User: I have a 93-residue helical minibinder and its target, the glycine cleavage system H protein. How does the starting design sit?
Target sequence: MLAFRAIARPVAALRVRPVVAPRAAMMAMRFASTKKFSEDHEWVVVDNGVATIGITEYAQKALGDVVFVELPSVGSEIESGESIGGVESVKAASDIYAPVSGTVEEINEALGDQPSLVNKAAETDGWLAKIKLSEPGEVNELMDAEAYATFCEEQ
Starting binder sequence: SLSKEELEREIMKIFEEFSVEQMSEAIRLHRERAGLYSEEVQRQGIRILVIGKNFVEAGNDEAIAQVAIRVLREMTPDALRVVLRLLREVRAQ

In silico complex, binder last:
Amino acid sequence: MLAFRAIARPVAALRVRPVVAPRAAMMAMRFASTKKFSEDHEWVVVDNGVATIGITEYAQKALGDVVFVELPSVGSEIESGESIGGVESVKAASDIYAPVSGTVEEINEALGDQPSLVNKAAETDGWLAKIKLSEPGEVNELMDAEAYATFCEEQ
Amino acid sequence: SLSKEELEREIMKIFEEFSVEQMSEAIRLHRERAGLYSEEVQRQGIRILVIGKNFVEAGNDEAIAQVAIRVLREMTPDALRVVLRLLREVRAQ
Repeated sequence: MLAFRAIARPVAALRVRPVVAPRAAMMAMRFASTKKFSEDHEWVVVDNGVATIGITEYAQKALGDVVFVELPSVGSEIESGESIGGVESVKAASDIYAPVSGTVEEINEALGDQPSLVNKAAETDGWLAKIKLSEPGEVNELMDAEAYATFCEEQ
Repeated sequence: SLSKEELEREIMKIFEEFSVEQMSEAIRLHRERAGLYSEEVQRQGIRILVIGKNFVEAGNDEAIAQVAIRVLREMTPDALRVVLRLLREVRAQ
């Protein structure tokens, strides 16, 4: 029912079947870690047992212009749900809650000089910390992108 | 000696006149001096200096000014004195 007759193929391009992406593109997506989300609006990407975390585009938009970021110390042991830092904006201040448990392996030092990276590139260059996971199964309890989008709509 | 309110106002006056380069130098010096004061004084100082740099970078934006004023009000007199002394030192360079 997606396509009529001979024109179906050009129209099928408009009705993209995303799961039929080229094999190379699907393998690239598979090797890129799947992004997970917390109810506190943190994103998580895991690579080789190390979670990179940050705040979502939804969260940075709600916060407004970020003027200061407090990050945890490298080497700190953290537990899921613990407040590990904070983000301060012109409109509000919000705690950063650890979405996973582990040891802080790295922090984004660029945020010390340029907190606005949290606004400009929240889910890329605006990452907050890298955590060596102690409880890898916690990641499976987080929302995928679809669940998170639904969660944000129900706010 | 200056009252807490006078310390707050003096710091804001300097922020209003500083360049981004002067704010960056203040941040660098404060970090270099980590361990000379309590961790809380160091933490409060970094917080206000980074906010001050954002204020200057944004062309003395009024919304950021209000954040800076609120943060200054929350700071201890000891942290305010450390920051003011540092800013005056940078200004003299």

Reply: Three binder helices face the target. On helix 3, Arg47 pairs with the target's Glu88 and lies on its Phe68. Val50 and Ile51 also cover Phe68, and Asn54 hydrogen-bonds to the backbone of the target's Val67. On helix 4, Ala63, Ile64 and Val67 meet the target's Val67 and Val90, while Arg70 pairs with Glu88. Arg31, on helix 2, reaches the target's Gly112 and Asp113. Structures and effects alike are computed, by comparing a structure prediction model's interface scores, not measured.

User: Take alanine 63 to leucine with isoleucine 64 to valine. What happens?

Reply: Ala63 touches the target's Val90, and Ile64 its Val67. The pair is predicted to be tolerated, ranking about level, so the working design stays as it is. Leu63 and Val64 keep the same contacts, probably because both swaps leave the surface nonpolar.

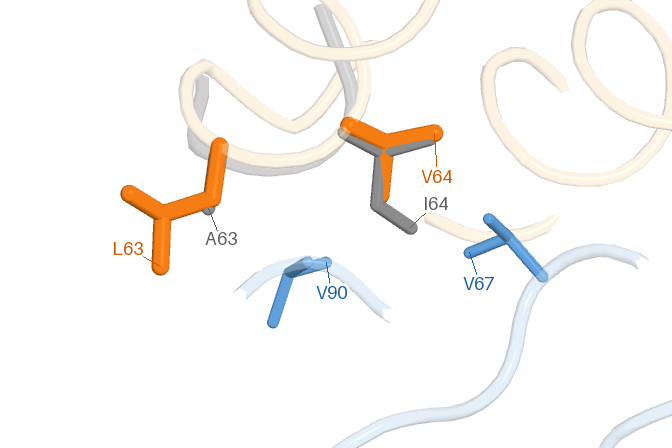
Alanine 63 to leucine and isoleucine 64 to valine near the target's Val67 and Val90, with old side chains gray, new ones orange and target residues blue. Here and below, any dashes link polar atoms that lie close in one sampled model; only those that persist from model to model count as bonds in the text.

User: Next, arginine 28 to glutamate and asparagine 54 to valine?

Reply: Arg28, on helix 2, has no steady target contact. Asn54 uses its side chain to hydrogen-bond to the backbone of the target's Val67. This design ranks better and becomes the working design. Val54 gives up the hydrogen bond but lies against the target's Val67 and Pro115. A nonpolar side chain plausibly suits those neighbors, though the two changes aren't separated, and Glu28 still touches nothing.

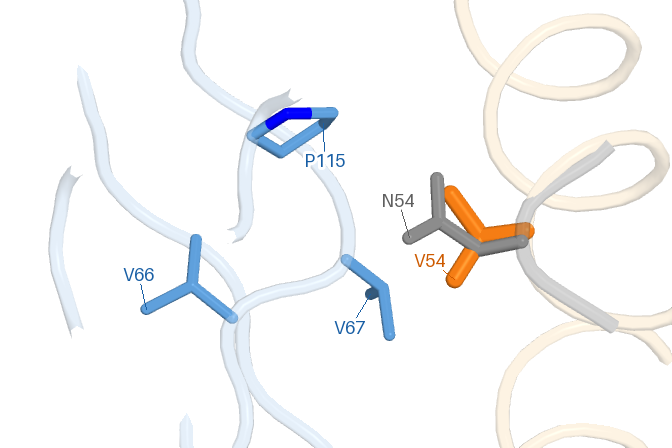
Asparagine 54 to valine beside the target's Val66, Val67 and Pro115.

User: What about glycine 35 to proline with alanine 65 to arginine?

Reply: Neither Gly35, on helix 2, nor Ala65, on helix 4, steadily touches the target. Together the changes are computed to be favorable, and both are carried forward. Yet Pro35 and Arg65 make no steady contact either, so the contacts don't explain the gain.

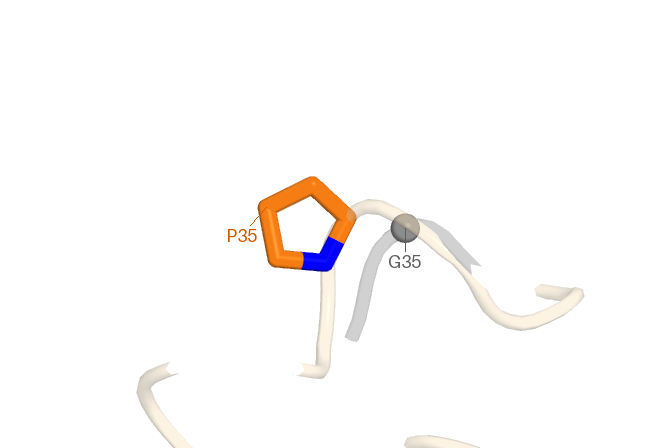
Glycine 35 to proline, with no target residue close enough to be drawn.

User: Arginine 43 to glutamate, and valine 67 to isoleucine?

Reply: In the working design, Arg43 on helix 3 forms a salt bridge with the target's Glu70, and the binder's Val67 rests on the target's Val90. The combination is predicted to be severely damaging, so it is dropped. The model no longer places the binder with confidence. Glu43 would set negative against negative at Glu70, a likely problem, but the part played by Ile67 is unresolved.

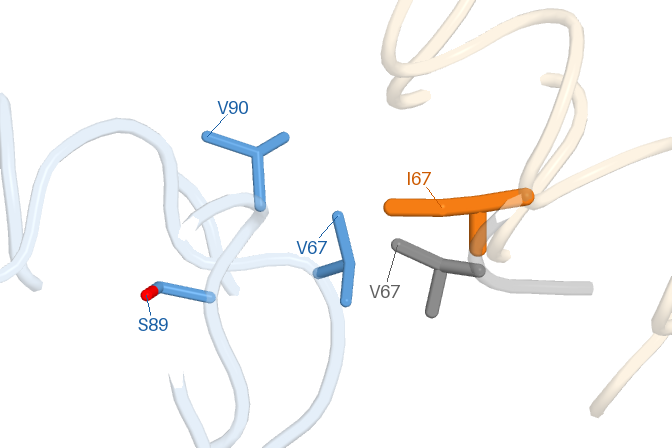
Valine 67 to isoleucine near the target's Val67, Ser89 and Val90.

User: Now a single change, valine 50 to arginine?

Reply: Val50 covers the target's Phe68 and Pro115. Replacing it is superior by the score, and Arg50 joins the working design. The new side chain lies along Phe68 and Gly112. Nearby, Lys53 gains a salt bridge with the target's Asp113, while Arg31 loses its contacts with Gly112 and Asp113, and Ile51 lets go of the target's Val67. A long, positively charged side chain probably suits this acidic neighborhood.

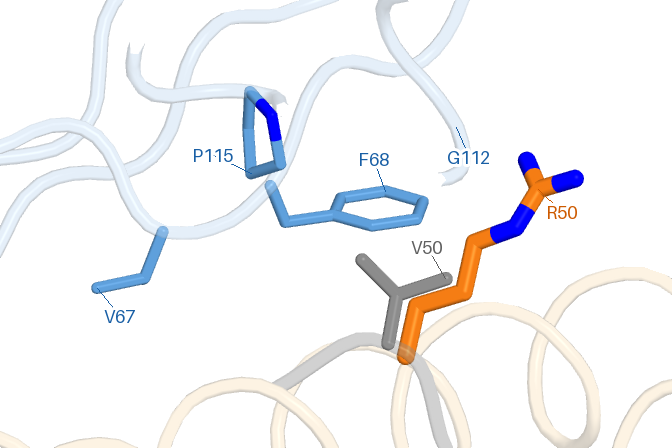
Valine 50 to arginine near the target's Val67, Phe68, Gly112 and Pro115.

User: Arginine 43 to tyrosine plus arginine 47 to histidine?

Reply: Arg43 pairs with the target's Glu70; Arg47 pairs with Glu88 and covers Phe68. This design ranks far worse, and the working design is kept. No dependable pose remains. Tyrosine is neutral and histidine only weakly basic, so both acidic partners probably lose a firm positive charge. The two effects can't be divided here.

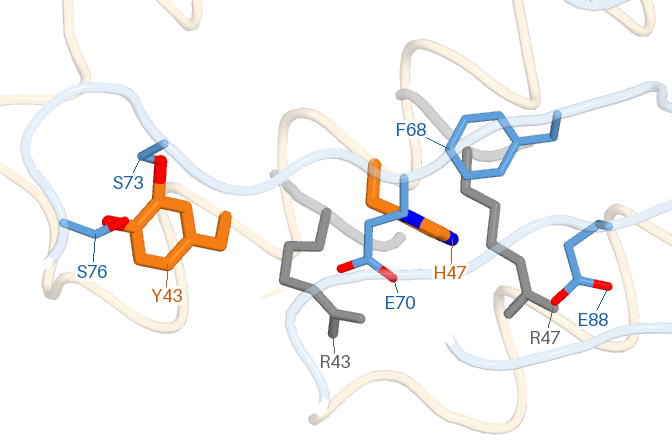
Arginine 43 to tyrosine and arginine 47 to histidine around the target's Phe68, Glu70 and Glu88.

User: Glutamate 57 to valine with isoleucine 64 to leucine?

Reply: Glu57, on helix 3, only grazes the target's Asp113, while Ile64 sits on the target's Val67. The pair is computed to be strongly unfavorable and isn't kept. The predicted placement becomes unreliable, and the earlier contacts don't say why: one was slight, and leucine is as nonpolar as isoleucine.

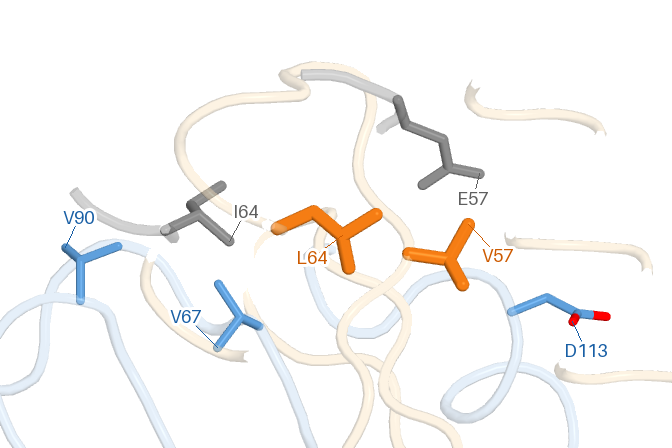
Glutamate 57 to valine and isoleucine 64 to leucine, laid onto the earlier design's pose, near the target's Val67, Val90 and Asp113.

User: Valine 67 to methionine and valine 71 to lysine?

Reply: The binder's Val67 touches the target's Glu88 and Val90; Val71, further along helix 4, just reaches Glu88. Together these changes are inferior by the score, by a wide margin, so both are set aside. The binding pose is no longer predicted confidently. Lysine's charge should be compatible with Glu88, so the longer Met67 may be the poorer fit, but the pairing leaves that open.

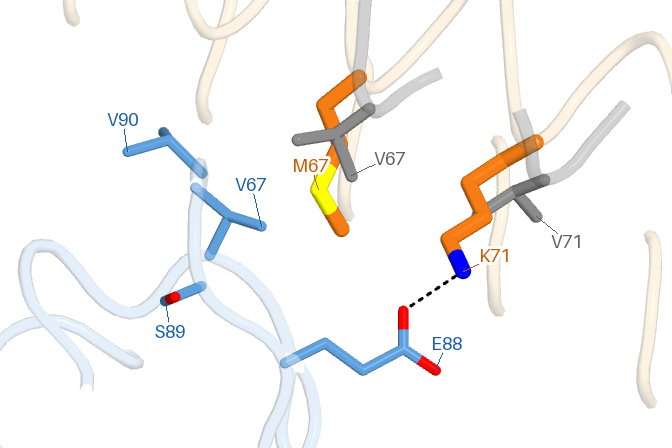
Valine 67 to methionine and valine 71 to lysine near the target's Val67, Glu88, Ser89 and Val90.

User: Proline 35 back to glycine, along with arginine 50 to glycine?

Reply: Pro35 has no steady contact, whereas Arg50 lies on the target's Phe68 and Gly112. The design ranks worse, so Pro35 and Arg50 stay. Gly50 has only faint contact with the target's Val67 and Phe68. Arg43 now packs against Glu70 and Ile46 against Phe68, without rescuing the rank. Losing Arg50's long, charged side chain is a likely cause, though Gly35 may contribute.

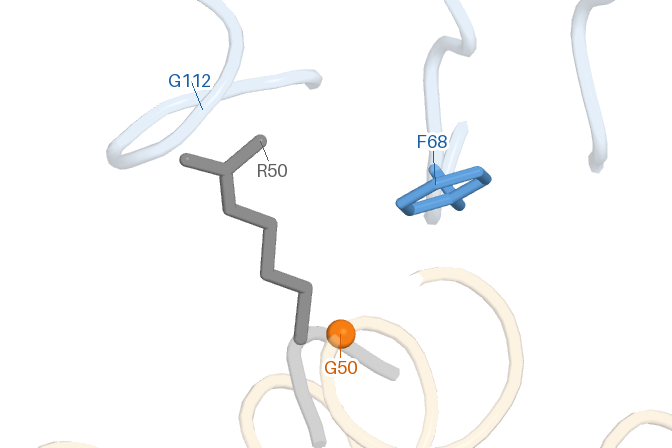
Arginine 50 to glycine beside the target's Phe68 and Gly112.

User: Arginine 50 to glutamine, with arginine 70 to asparagine?

Reply: Arg50 covers the target's Phe68 and Gly112, and Arg70 pairs with Glu88. This version is computed to be unfavorable, and the working design stands. Gln50 keeps both contacts and adds a side-chain hydrogen bond to the backbone of Gly112, but Asn70 has no steady contact. The loss of two positive charges near acidic residues may outweigh that new bond.

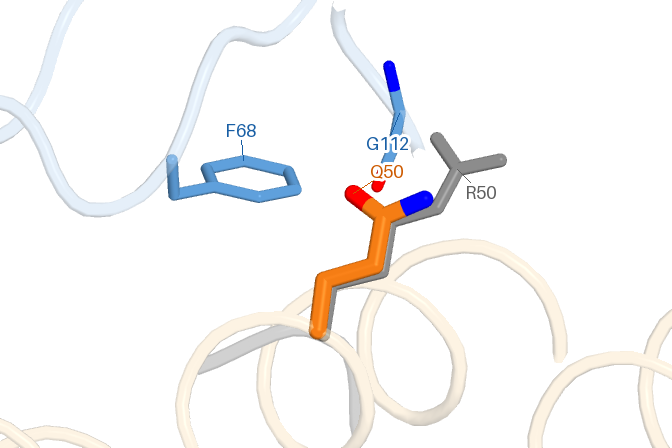
Arginine 50 to glutamine beside the target's Phe68 and Gly112.

User: Arginine 43 to tyrosine, this time alone?

Reply: Arg43 holds its salt bridge with the target's Glu70. By itself, the change is predicted to be highly damaging, and Arg43 remains. Confidence in the pose collapses. With nothing else altered, the fault lies with this substitution, probably because neutral tyrosine can't replace the charge pairing.

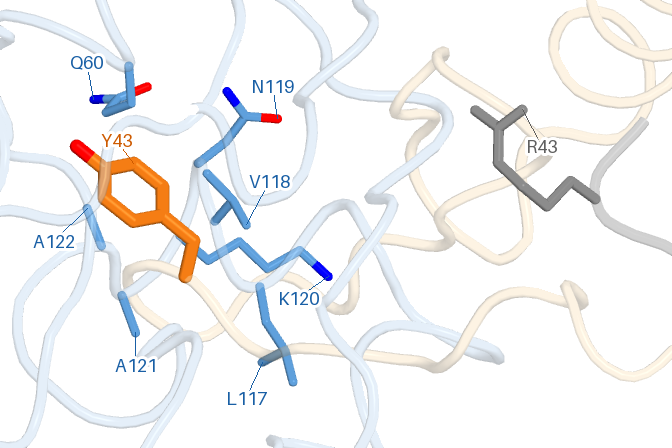
Arginine 43 to tyrosine, laid onto the earlier design's pose, with target residues including Gln60, Leu117 and Lys120.

User: Glutamate 57 to asparagine plus valine 67 to isoleucine?

Reply: Glu57 barely meets the target's Asp113, and the binder's Val67 touches Glu88 and Val90. The design ranks much worse and is not adopted. Asn57 makes no steady contact, while Ile67 touches the target's Val67 and Val90 but no longer Glu88. Those modest shifts don't account for so large a drop.

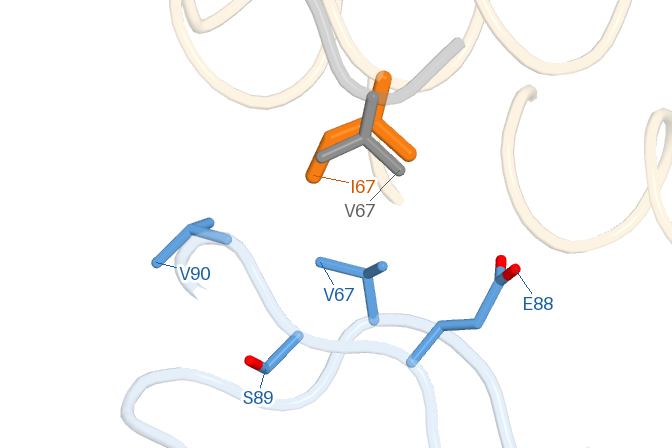
Valine 67 to isoleucine near the target's Val67, Glu88, Ser89 and Val90.

User: Histidine 30 to leucine, and arginine 50 back to valine?

Reply: His30, on helix 2, has no steady contact; Arg50 lies on the target's Phe68 and Gly112. The pair is inferior by the score, and heavily so, leaving the working design unchanged. Leu30 still touches nothing, and Val50 keeps only Phe68. Losing the long, charged side chain fits the direction of the result, but Leu30's share is unknown.

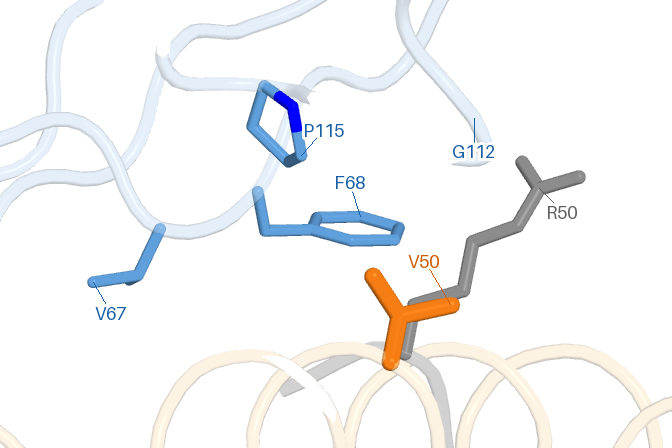
Arginine 50 to valine near the target's Val67, Phe68, Gly112 and Pro115.

User: Arginine 43 to tryptophan with arginine 70 to phenylalanine?

Reply: These arginines pair with the target's Glu70 and Glu88, respectively. Replacing both is predicted to be profoundly damaging, so neither change is kept. The model finds no pose it trusts. Large aromatic groups carry no charge to offer the two glutamates, which probably matters, though the separate contributions are hidden.

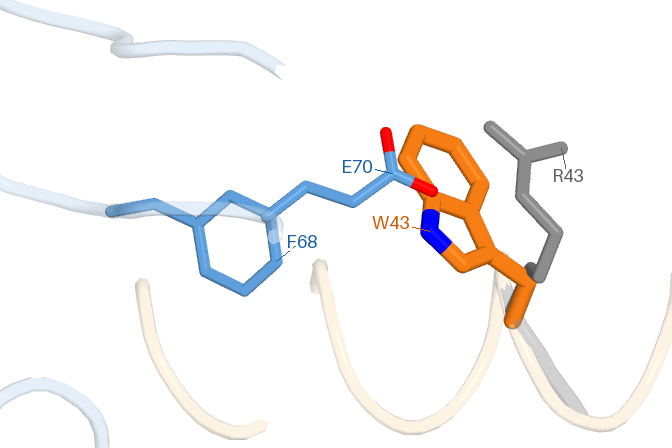
Arginine 43 to tryptophan, laid onto the earlier design's pose, beside the target's Phe68 and Glu70.

User: Arginine 43 to lysine and arginine 47 to isoleucine?

Reply: Arg43 pairs with the target's Glu70, while Arg47 both pairs with Glu88 and covers Phe68. This combination ranks far below the working design, which is retained. Again the placement is uncertain. Lys43 keeps a positive charge, but Ile47 can't pair with Glu88; that loss is a reasonable suspect, not an isolated cause.

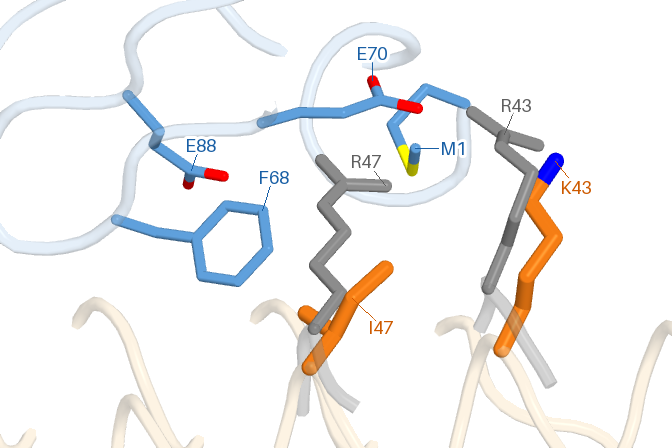
Arginine 43 to lysine and arginine 47 to isoleucine near the target's Phe68, Glu70 and Glu88.

User: Lysine 53 to asparagine on its own?

Reply: Lys53, on helix 3, forms a salt bridge with the target's Asp113. Its replacement is computed to be very unfavorable, and Lys53 stays. The confident pose disappears. Asparagine is neutral and shorter, so the likely reason is the lost charge pairing.

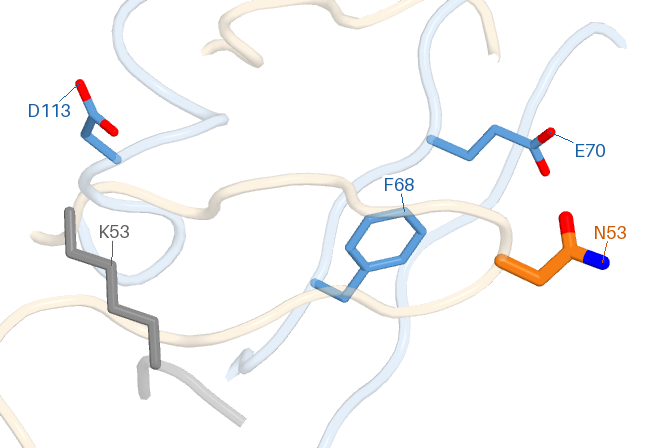
Lysine 53 to asparagine, laid onto the earlier design's pose, near the target's Phe68, Glu70 and Asp113.

User: And glutamate 57 to tyrosine, also alone?

Reply: Glu57 has only slight contact with the target's Asp113. Even so, the change ranks far worse and is rejected. The model can't place this version reliably. Tyrosine's bulk may be hard to fit, but Glu57's weak contact doesn't explain the size of the effect.

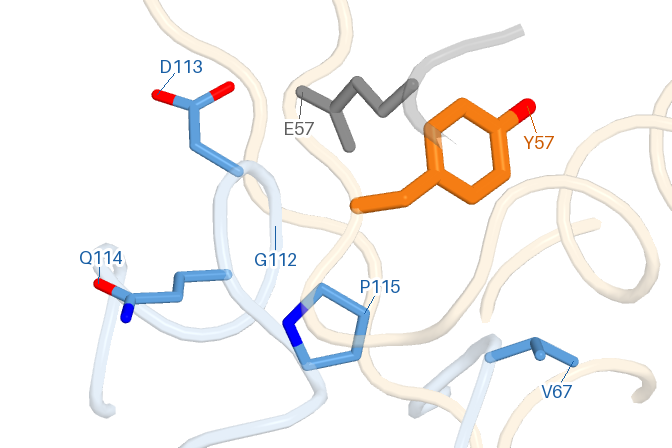
Glutamate 57 to tyrosine, laid onto the earlier design's pose, near the target's Gly112, Asp113 and Pro115.

User: Which design comes out best overall?

Reply: The one with Glu28, Pro35, Arg50, Val54 and Arg65. It ranks far better than the starting design, and its interface is predicted with confidence.
Best binder sequence: SLSKEELEREIMKIFEEFSVEQMSEAIELHRERAPLYSEEVQRQGIRILRIGKVFVEAGNDEAIRQVAIRVLREMTPDALRVVLRLLREVRAQ

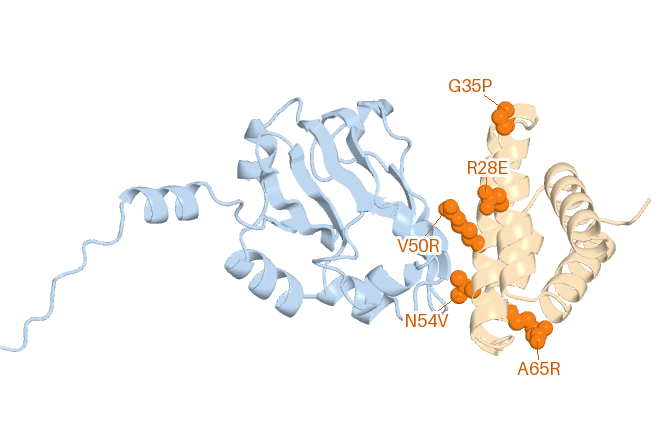
The whole final complex, with the target pale blue, the binder pale orange and the side chains that differ from the start shown as orange spheres.

User: So what does this target want from a binder?

Reply: The predictions favor positive side chains facing its acidic residues, with small nonpolar ones between them. On helix 3, Arg43 faces Glu70, Arg47 faces Glu88 and Lys53 faces Asp113. Keep Arg43 and Lys53: single changes to tyrosine and asparagine, respectively, are each enough to lose the confident pose. Arg47 looks important too, but it only changes alongside Arg43. Arg70, on helix 4, also pairs with Glu88, and both designs that replace it rank worse, each with a second change.

At position 50, arginine beats valine in a direct comparison; glycine and glutamine also fall behind, in paired changes. Val54 suits the target's Val67 and Pro115, though its gain arrives with Glu28. Positions 63 and 64 accept leucine and valine together, facing the target's Val90 and Val67. Keep the binder's Val67, since designs with isoleucine or methionine there fall far behind, always with another change present.

Avoid neutral or negative replacements at the charge-pairing positions, and leave Glu57 alone: tyrosine fails there by itself, for reasons the contacts don't reveal. The benefit of Pro35 with Arg65 is equally unexplained, so treat it as an observation, not a rule.